Mutating a helical minibinder against a YD repeat-containing protein

A lysine stands on a strand of the target, in a site it shares with tyrosines, glutamates and a run of hydrophobic side chains. The target is a YD repeat-containing protein from Pseudomonadota, possibly a single domain of it, and a 90-residue minibinder lays two helices across this site. Everything said here about structure and binding comes from computed predictions, with nothing measured.

Target sequence: MRAMETKASQSLRYFTTYTGVALPFRLVNPIEEAELANRNTFIRASFDESGALIAFDKIVYGEIELSHRYAYDENGTLVGAEIVMPEEEPVVLRFDGAAAVSET

Starting binder: MSEEELAEEAFRLELKIQQKVAIREAERSLKKKAEHYKRVGPSEVDEDDFESLFAIYKAIYGGLGEMSDEEVKKKLKRDVEEFERRVRAQ

Here is the predicted structure of the unmutated complex.
């Protein structure tokens, strides 16, 4: 019996910023890992096998300042989001049909 | 109230939550930048910091269709100037 290992770095991509108000955010301006050393702020994101954005971290001066995590149903429809900032209470949203519900 | 009206209200609530989050993100980002500038000496807000703040400002002021990108950029430029002035005065 062989367990499949999932590595945190698989499908990692980097971007300069994001745009959007409705979730999920759209990440903008892809950059290579070698470019990170010259930036104060960048986005580190992971994608699933279908190419859906499942999480990102916004890094500011070497620290995470914002994190999003997204959950999708089997049709690729967004059903949940978690938004975390340091020292803040997480914002948890669920999408039940057209309605978003805050769960703290 | 109809189901369509309830769904519209729920969507508007989501947008308000995102706006509130973006405001807090901007406040934390500017505070962190102020602390950084105290350690390494003052300079102008650099281009990647400005770009990051611009994305946040669009979520605050451009959401719900209120400000154009150019109006948001002008507001951000004014606020960055005020921020830099306050950091230098500390």
């Amino acid at each position: 019996m062989r367990a499949m290992e999932t590595k945190a770095s698989q499908s990692l991509r980097y971007f300069t910023t994001y745009t959007g108000v409705a979730l999920p955010f759209r990440l903008v301006n892809p950059i290579e890992e070698a470019e990170l050393a010259n930036r104060n702020t960048f986005i580190r994101a992971s994608f699933d096998e279908s190419g859906a954005l499942i999480a990102f971290d916004k890094i500011v001066y070497g620290e995470i300042e914002l994190s999003h995590r997204y959950a999708y149903d089997e049709n690729g429809t967004l059903v949940g989001a978690e938004i975390v900032m340091p020292e803040e209470e997480p914002v948890v949203l669920r999408f039940d049909g057209a309605a978003a519900v805050s769960e703290t | 109230m109809s189901e369509e009206e309830l769904a519209e209200e729920a969507f508007r609530l989501e947008l308000k939550i995102q706006q509130k989050v973006a405001i807090r993100e901007a406040e934390r980002s500017l505070k962190k930048k102020a602390e950084h500038y105290k350690r390494v000496g003052p300079s102008e807000v650099d281009e990647d910091d400005f770009e990051s703040l611009f994305a946040i400002y669009k979520a605050i002021y451009g959401g719900l269709g209120e400000m154009s990108d150019e109006e948001v950029k002008k507001k951000l430029k004014r606020d960055v100037e005020e921020f830099e002035r306050r950091v230098r005065a500390q």

Each mutant is built on the running best, initially the starting binder, and compared with it.

1. S52L replaces a helix 2 serine that rests on target Thr41 and hydrogen-bonds to target Lys58. After S52L, the binder is predicted to bind far more loosely. No reliable pose emerges; leucine cannot make the hydrogen bond and is probably too bulky here.

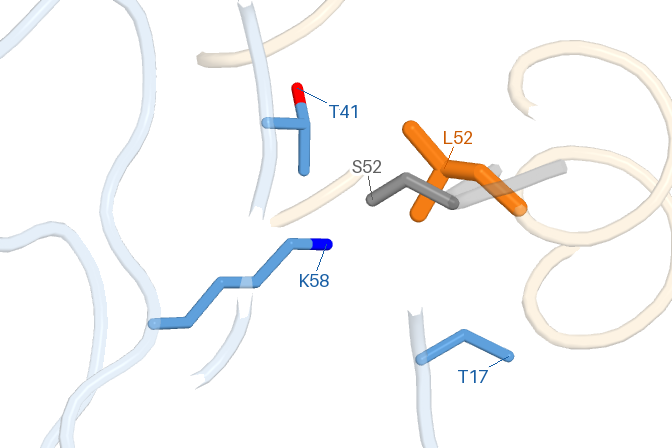
S52L, with the old side chain in gray, the new in orange, and target Thr17, Thr41 and Lys58 in blue. Only one of the repeated predictions is pictured each time, with dashes for its possible hydrogen bonds; the description keeps to bonds found in a majority of the models.

2. L15V+K32E alters helix 1, where Leu15 touches target Val21, and Lys32 lies against target Val60 and Tyr61 while forming salt bridges with target Glu63 and Glu65. Against the running best, this mutant is modelled as binding far more weakly, with no settled placement. I suspect repulsion between the new glutamate and the target's pair, though the mutations are not tested separately.

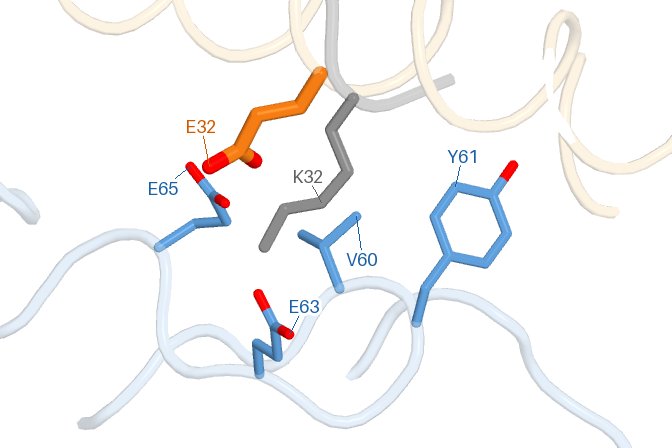
K32E laid onto the earlier design's pose, with target Val60, Tyr61, Glu63 and Glu65.

3. H36D changes a helix 1 histidine that leans on target Tyr61. Binding drops steeply, per the model, and the pose becomes uncertain. A short carboxylate is presumably a poor substitute for a ring against the tyrosine.

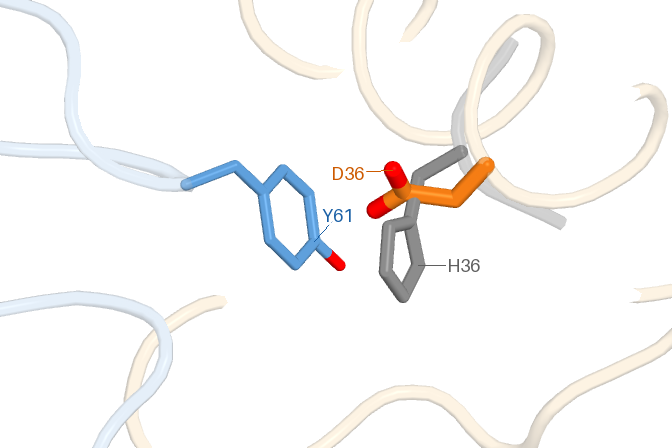
H36D laid onto the earlier design's pose, beside target Tyr61.

4. E25F replaces a helix 1 glutamate that hydrogen-bonds to target Tyr18, pairs with target Lys58 and touches target Leu66. After E25F, the binder is expected to hold far more loosely. There is no dependable pose to inspect, but phenylalanine can replace neither polar bond, which likely matters.

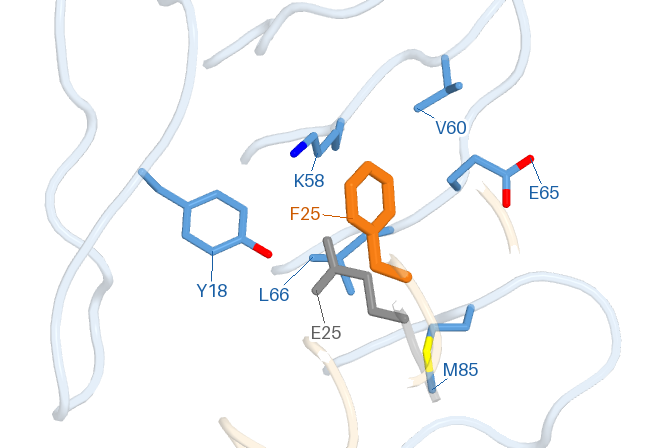
E25F among target Tyr18, Lys58, Leu66 and Met85.

5. R24N shortens a helix 1 arginine that lies along target Met85 and Glu88, forming a salt bridge with the latter. Versus the running best, predicted binding is far weaker, and the binder finds no convincing position. Asparagine may be too short and polar to cover that surface.

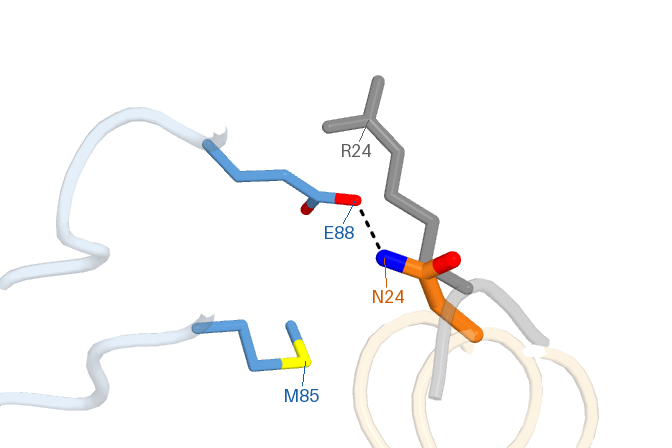
R24N beside target Met85 and Glu88.

6. E25K reverses the charge on the glutamate that engages target Tyr18 and Lys58. Computed binding falls sharply, again without a trustworthy pose. The likely trouble is a positive charge facing the target's lysine where a salt bridge used to be.

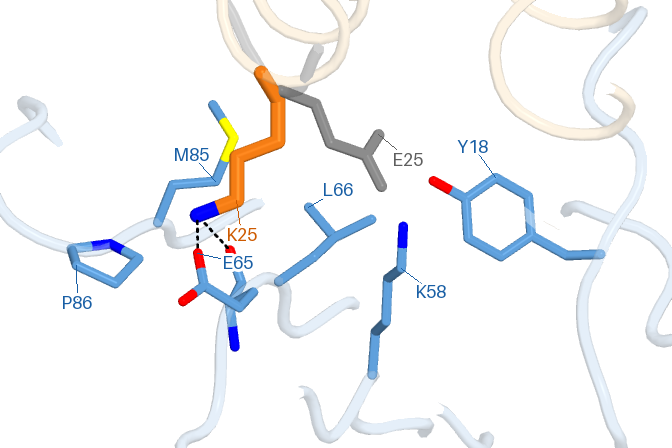
E25K with target Tyr18, Lys58, Glu65 and Leu66.

7. Q18L replaces a helix 1 glutamine that sits against target Leu23. After Q18L, the binder is predicted to bind far tighter, and this mutant becomes the running best. The leucine contacts target Val21, Ala22 and Leu23. This nonpolar loop seems to suit a hydrocarbon much better than an amide, enough to outweigh some packing lost at binder Glu14, Leu15 and Glu25.

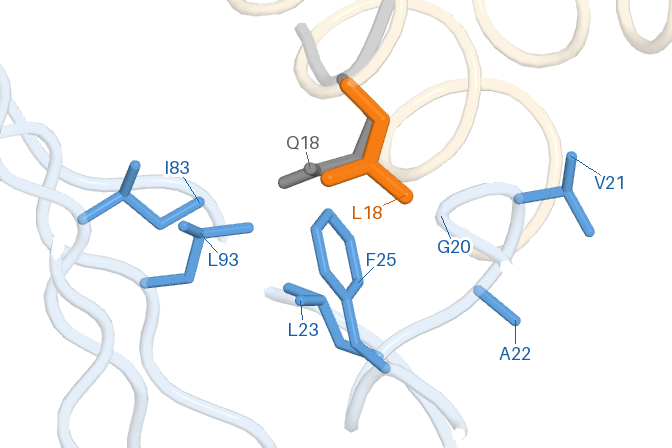
Q18L with target Val21, Ala22, Leu23 and Phe25.

8. E25I swaps out the glutamate that still bonds to target Tyr18 and Lys58 and now touches target Met85. Compared with the running best, the mutant binds far more weakly in the model and has no reliable pose. Aromatic, basic and aliphatic replacements all fare alike, pointing to a need for the carboxylate.

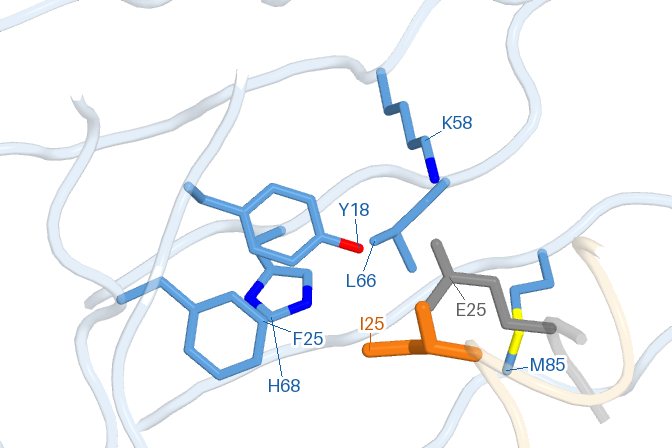
E25I with target Tyr18, Lys58, Leu66 and Met85.

9. H36W+E51V changes the histidine on target Tyr61 and a helix 2 glutamate that hydrogen-bonds to target Thr16 and Asn29, touches target Thr17 and pairs with target Arg39. Modelled binding holds steady, and neither mutation is kept. Tryptophan stays on the tyrosine, consistent with a ring being useful there. Valine retains only the Thr17 contact, but binder Asp48 takes up the salt bridge to target Arg39, perhaps compensating.

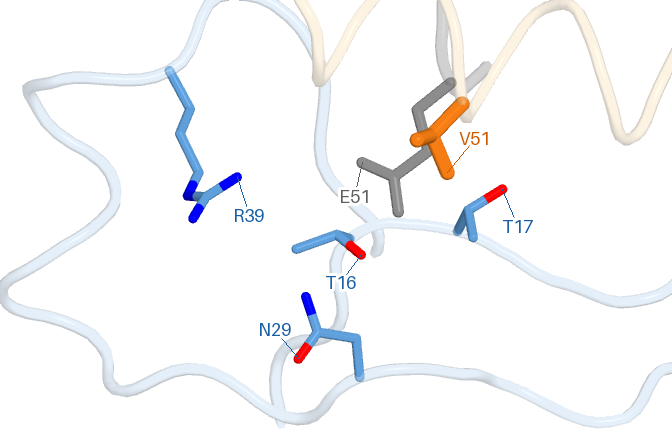
E51V with target Thr16, Thr17, Asn29 and Arg39.

10. A59I enlarges a helix 2 alanine that only grazes target Gly20 and Val21. After A59I, the binder is expected to bind tighter, and the mutation is carried forward. Isoleucine reaches target Val21 and Phe25, while binder Phe11 and Glu14 gain packing nearby. It probably fills spare room beside the loop that binder Leu18 engages.

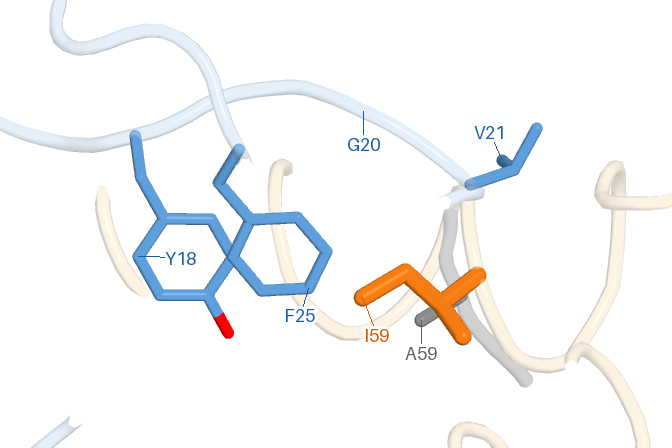
A59I with target Tyr18, Gly20, Val21 and Phe25.

11. S29L+D49E changes a helix 1 serine with no lasting target contact and a helix 2 aspartate currently hydrogen-bonded to target Thr41. Against the running best, the mutant is computed to bind tighter, so both mutations stay. Binder Leu29 covers target Val60, and binder Glu49 hydrogen-bonds to target Tyr61, which binder Lys33 releases. Added burial, longer reach or both could be responsible.

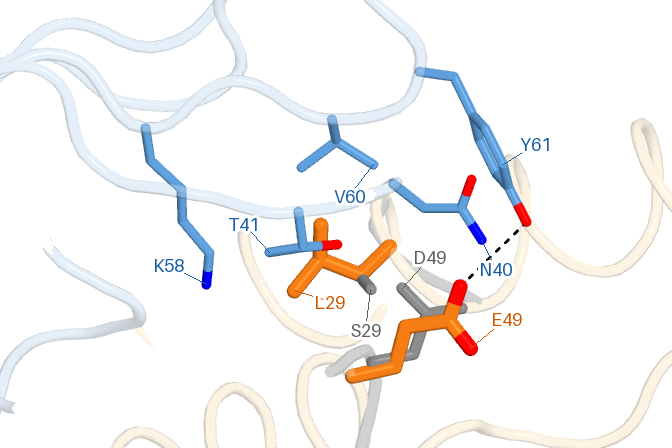
S29L and D49E with target Asn40, Thr41, Lys58, Val60 and Tyr61.

12. L13A trims a helix 1 leucine that just brushes target Ala100. Binding stays level, per the model, and the running best stands. Alanine makes no persistent target contact, suggesting that this position contributes little.

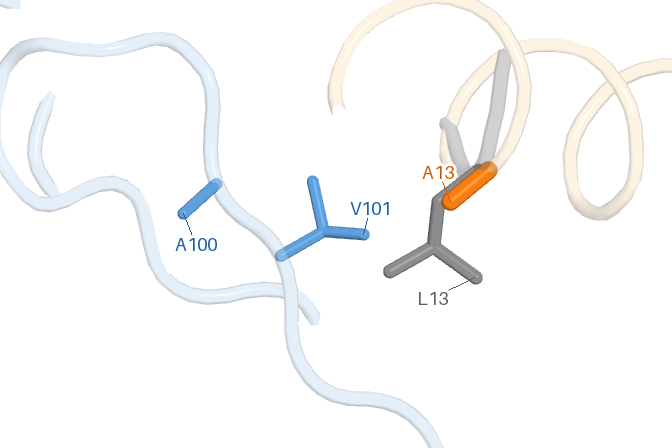
L13A near target Ala100 and Val101.

13. K33I replaces a helix 1 lysine now at the fringe of target Tyr61. After K33I, the binder is predicted to bind as before, and the mutation is set aside. Isoleucine also only skims the ring, so neither side chain appears to bear much load.

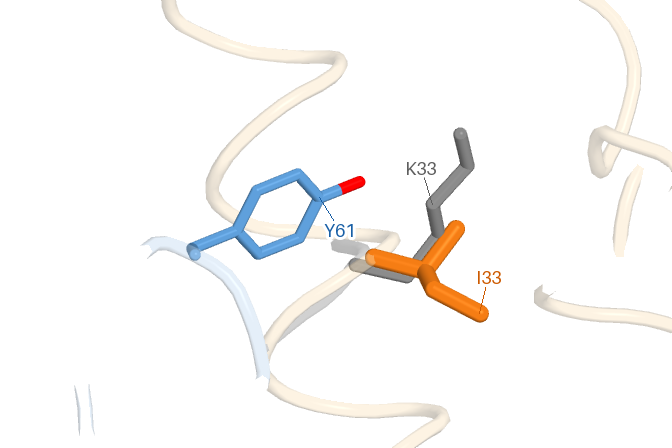
K33I beside target Tyr61.

14. R24L removes the arginine that lies on target Met85 and pairs with target Glu88. Mutant and running best bind about equally in the model, and arginine stays. Leucine loses the salt bridge but still lies against both residues. Set beside R24N, admittedly made on an earlier background, this suggests that packing matters more here than charge.

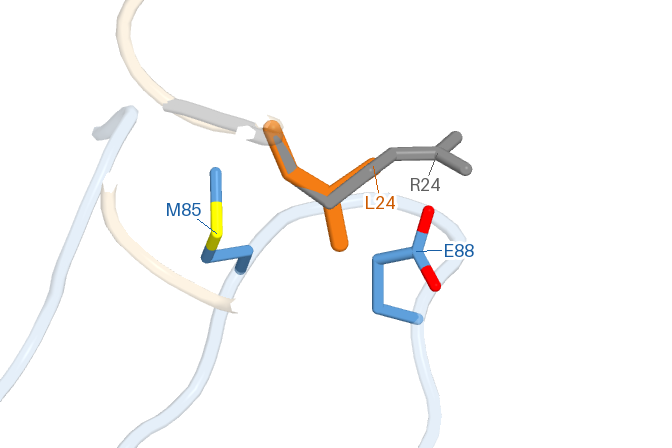
R24L beside target Met85 and Glu88.

15. V21L+A55D changes the binder's own Val21, which contacts target Ile83 and Met85, and its Ala55, which rests on target Tyr18. Predicted binding drops, and the pair is discarded. Leucine keeps target Ile83 and trades Met85 for Val91, while aspartate touches target Thr17 and Tyr18 and hydrogen-bonds to the threonine. Partly burying a charge may cost more than that bond returns.

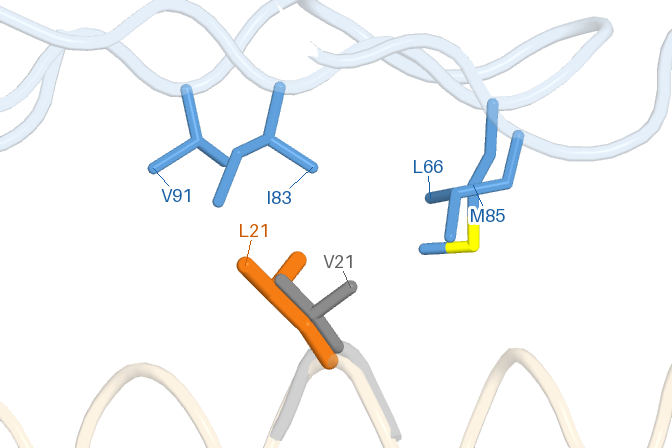
V21L with target Leu66, Ile83, Met85 and Val91.

16. L13V puts a branched, shorter residue in place of the leucine at the edge of target Ala100. After L13V, the binder is expected to bind much as before, and leucine is retained. Like alanine, valine finds no regular partner on the target, as befits a peripheral position.

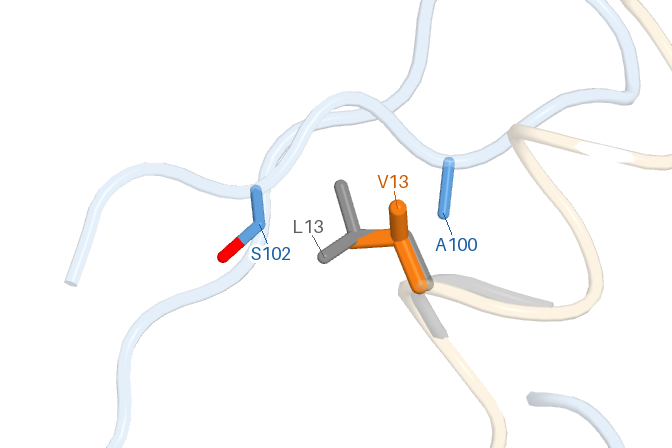
L13V near target Ala100 and Ser102.

17. E14Q+V21L changes the binder valine on target Ile83 and Met85, along with a helix 1 glutamate that touches target Ala22 and Phe95 and hydrogen-bonds to the backbone of target Leu23. Versus the running best, computed binding is about the same, and neither mutation is adopted. Glutamine keeps the backbone bond, so the charge looks dispensable, and leucine again meets target Ile83 and Val91. This makes A55D the likelier culprit in mutant 15, although it is never tested alone.

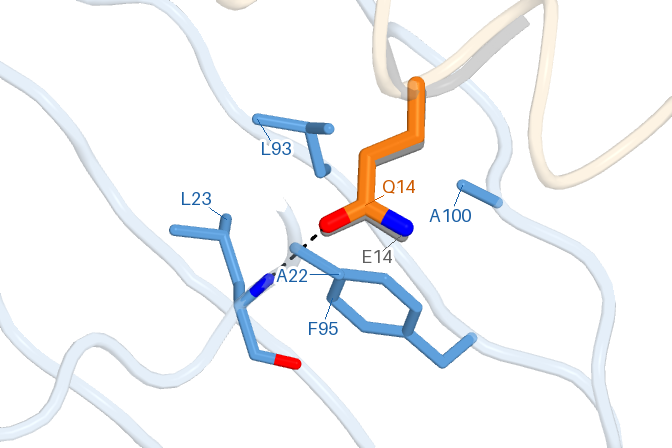
E14Q with target Ala22, Leu23, Phe95 and Ala100.

The best design overall carries Q18L+S29L+D49E+A59I. It is predicted to bind far better than the start, with a confidently modelled interface.

Final binder: MSEEELAEEAFRLELKILQKVAIREAERLLKKKAEHYKRVGPSEVDEDEFESLFAIYKIIYGGLGEMSDEEVKKKLKRDVEEFERRVRAQ

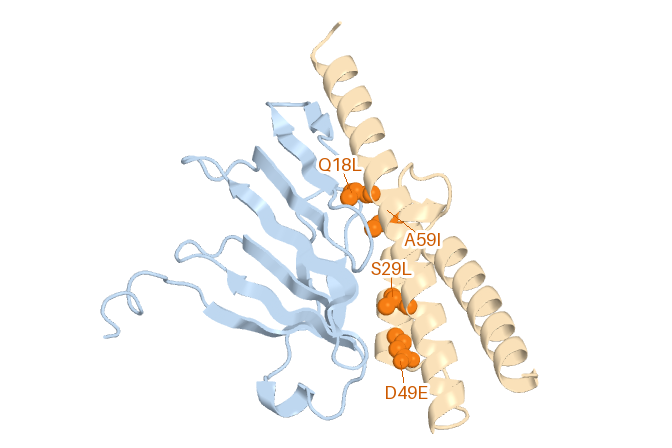
The whole final complex, with the target in pale blue, the binder in pale orange and the side chains that differ from the start as orange spheres.

The predictions favor hydrophobic packing around a preserved polar center. Binder Leu18 and Ile59 supply sizeable aliphatic side chains for the target loop from Val21 to Phe25. At the center, the models want glutamate at binder position 25 for target Tyr18 and Lys58, and a small hydrogen-bonding residue such as serine at binder position 52 for the same lysine.

Around target Val60 and Tyr61, they favor binder Leu29 and Glu49 as a pair, a ring at position 36, and probably lysine at position 32 facing target Glu63 and Glu65. Binder position 24 seems to need enough hydrocarbon to lie on target Met85, whereas positions 13 and 33 tolerate the substitutions tried. The changes they disfavor in the binder are loss of the carboxylate at 25, bulk at 52, short polar residues at 24 or 36 and, less certainly, negative charge at 32 or 55.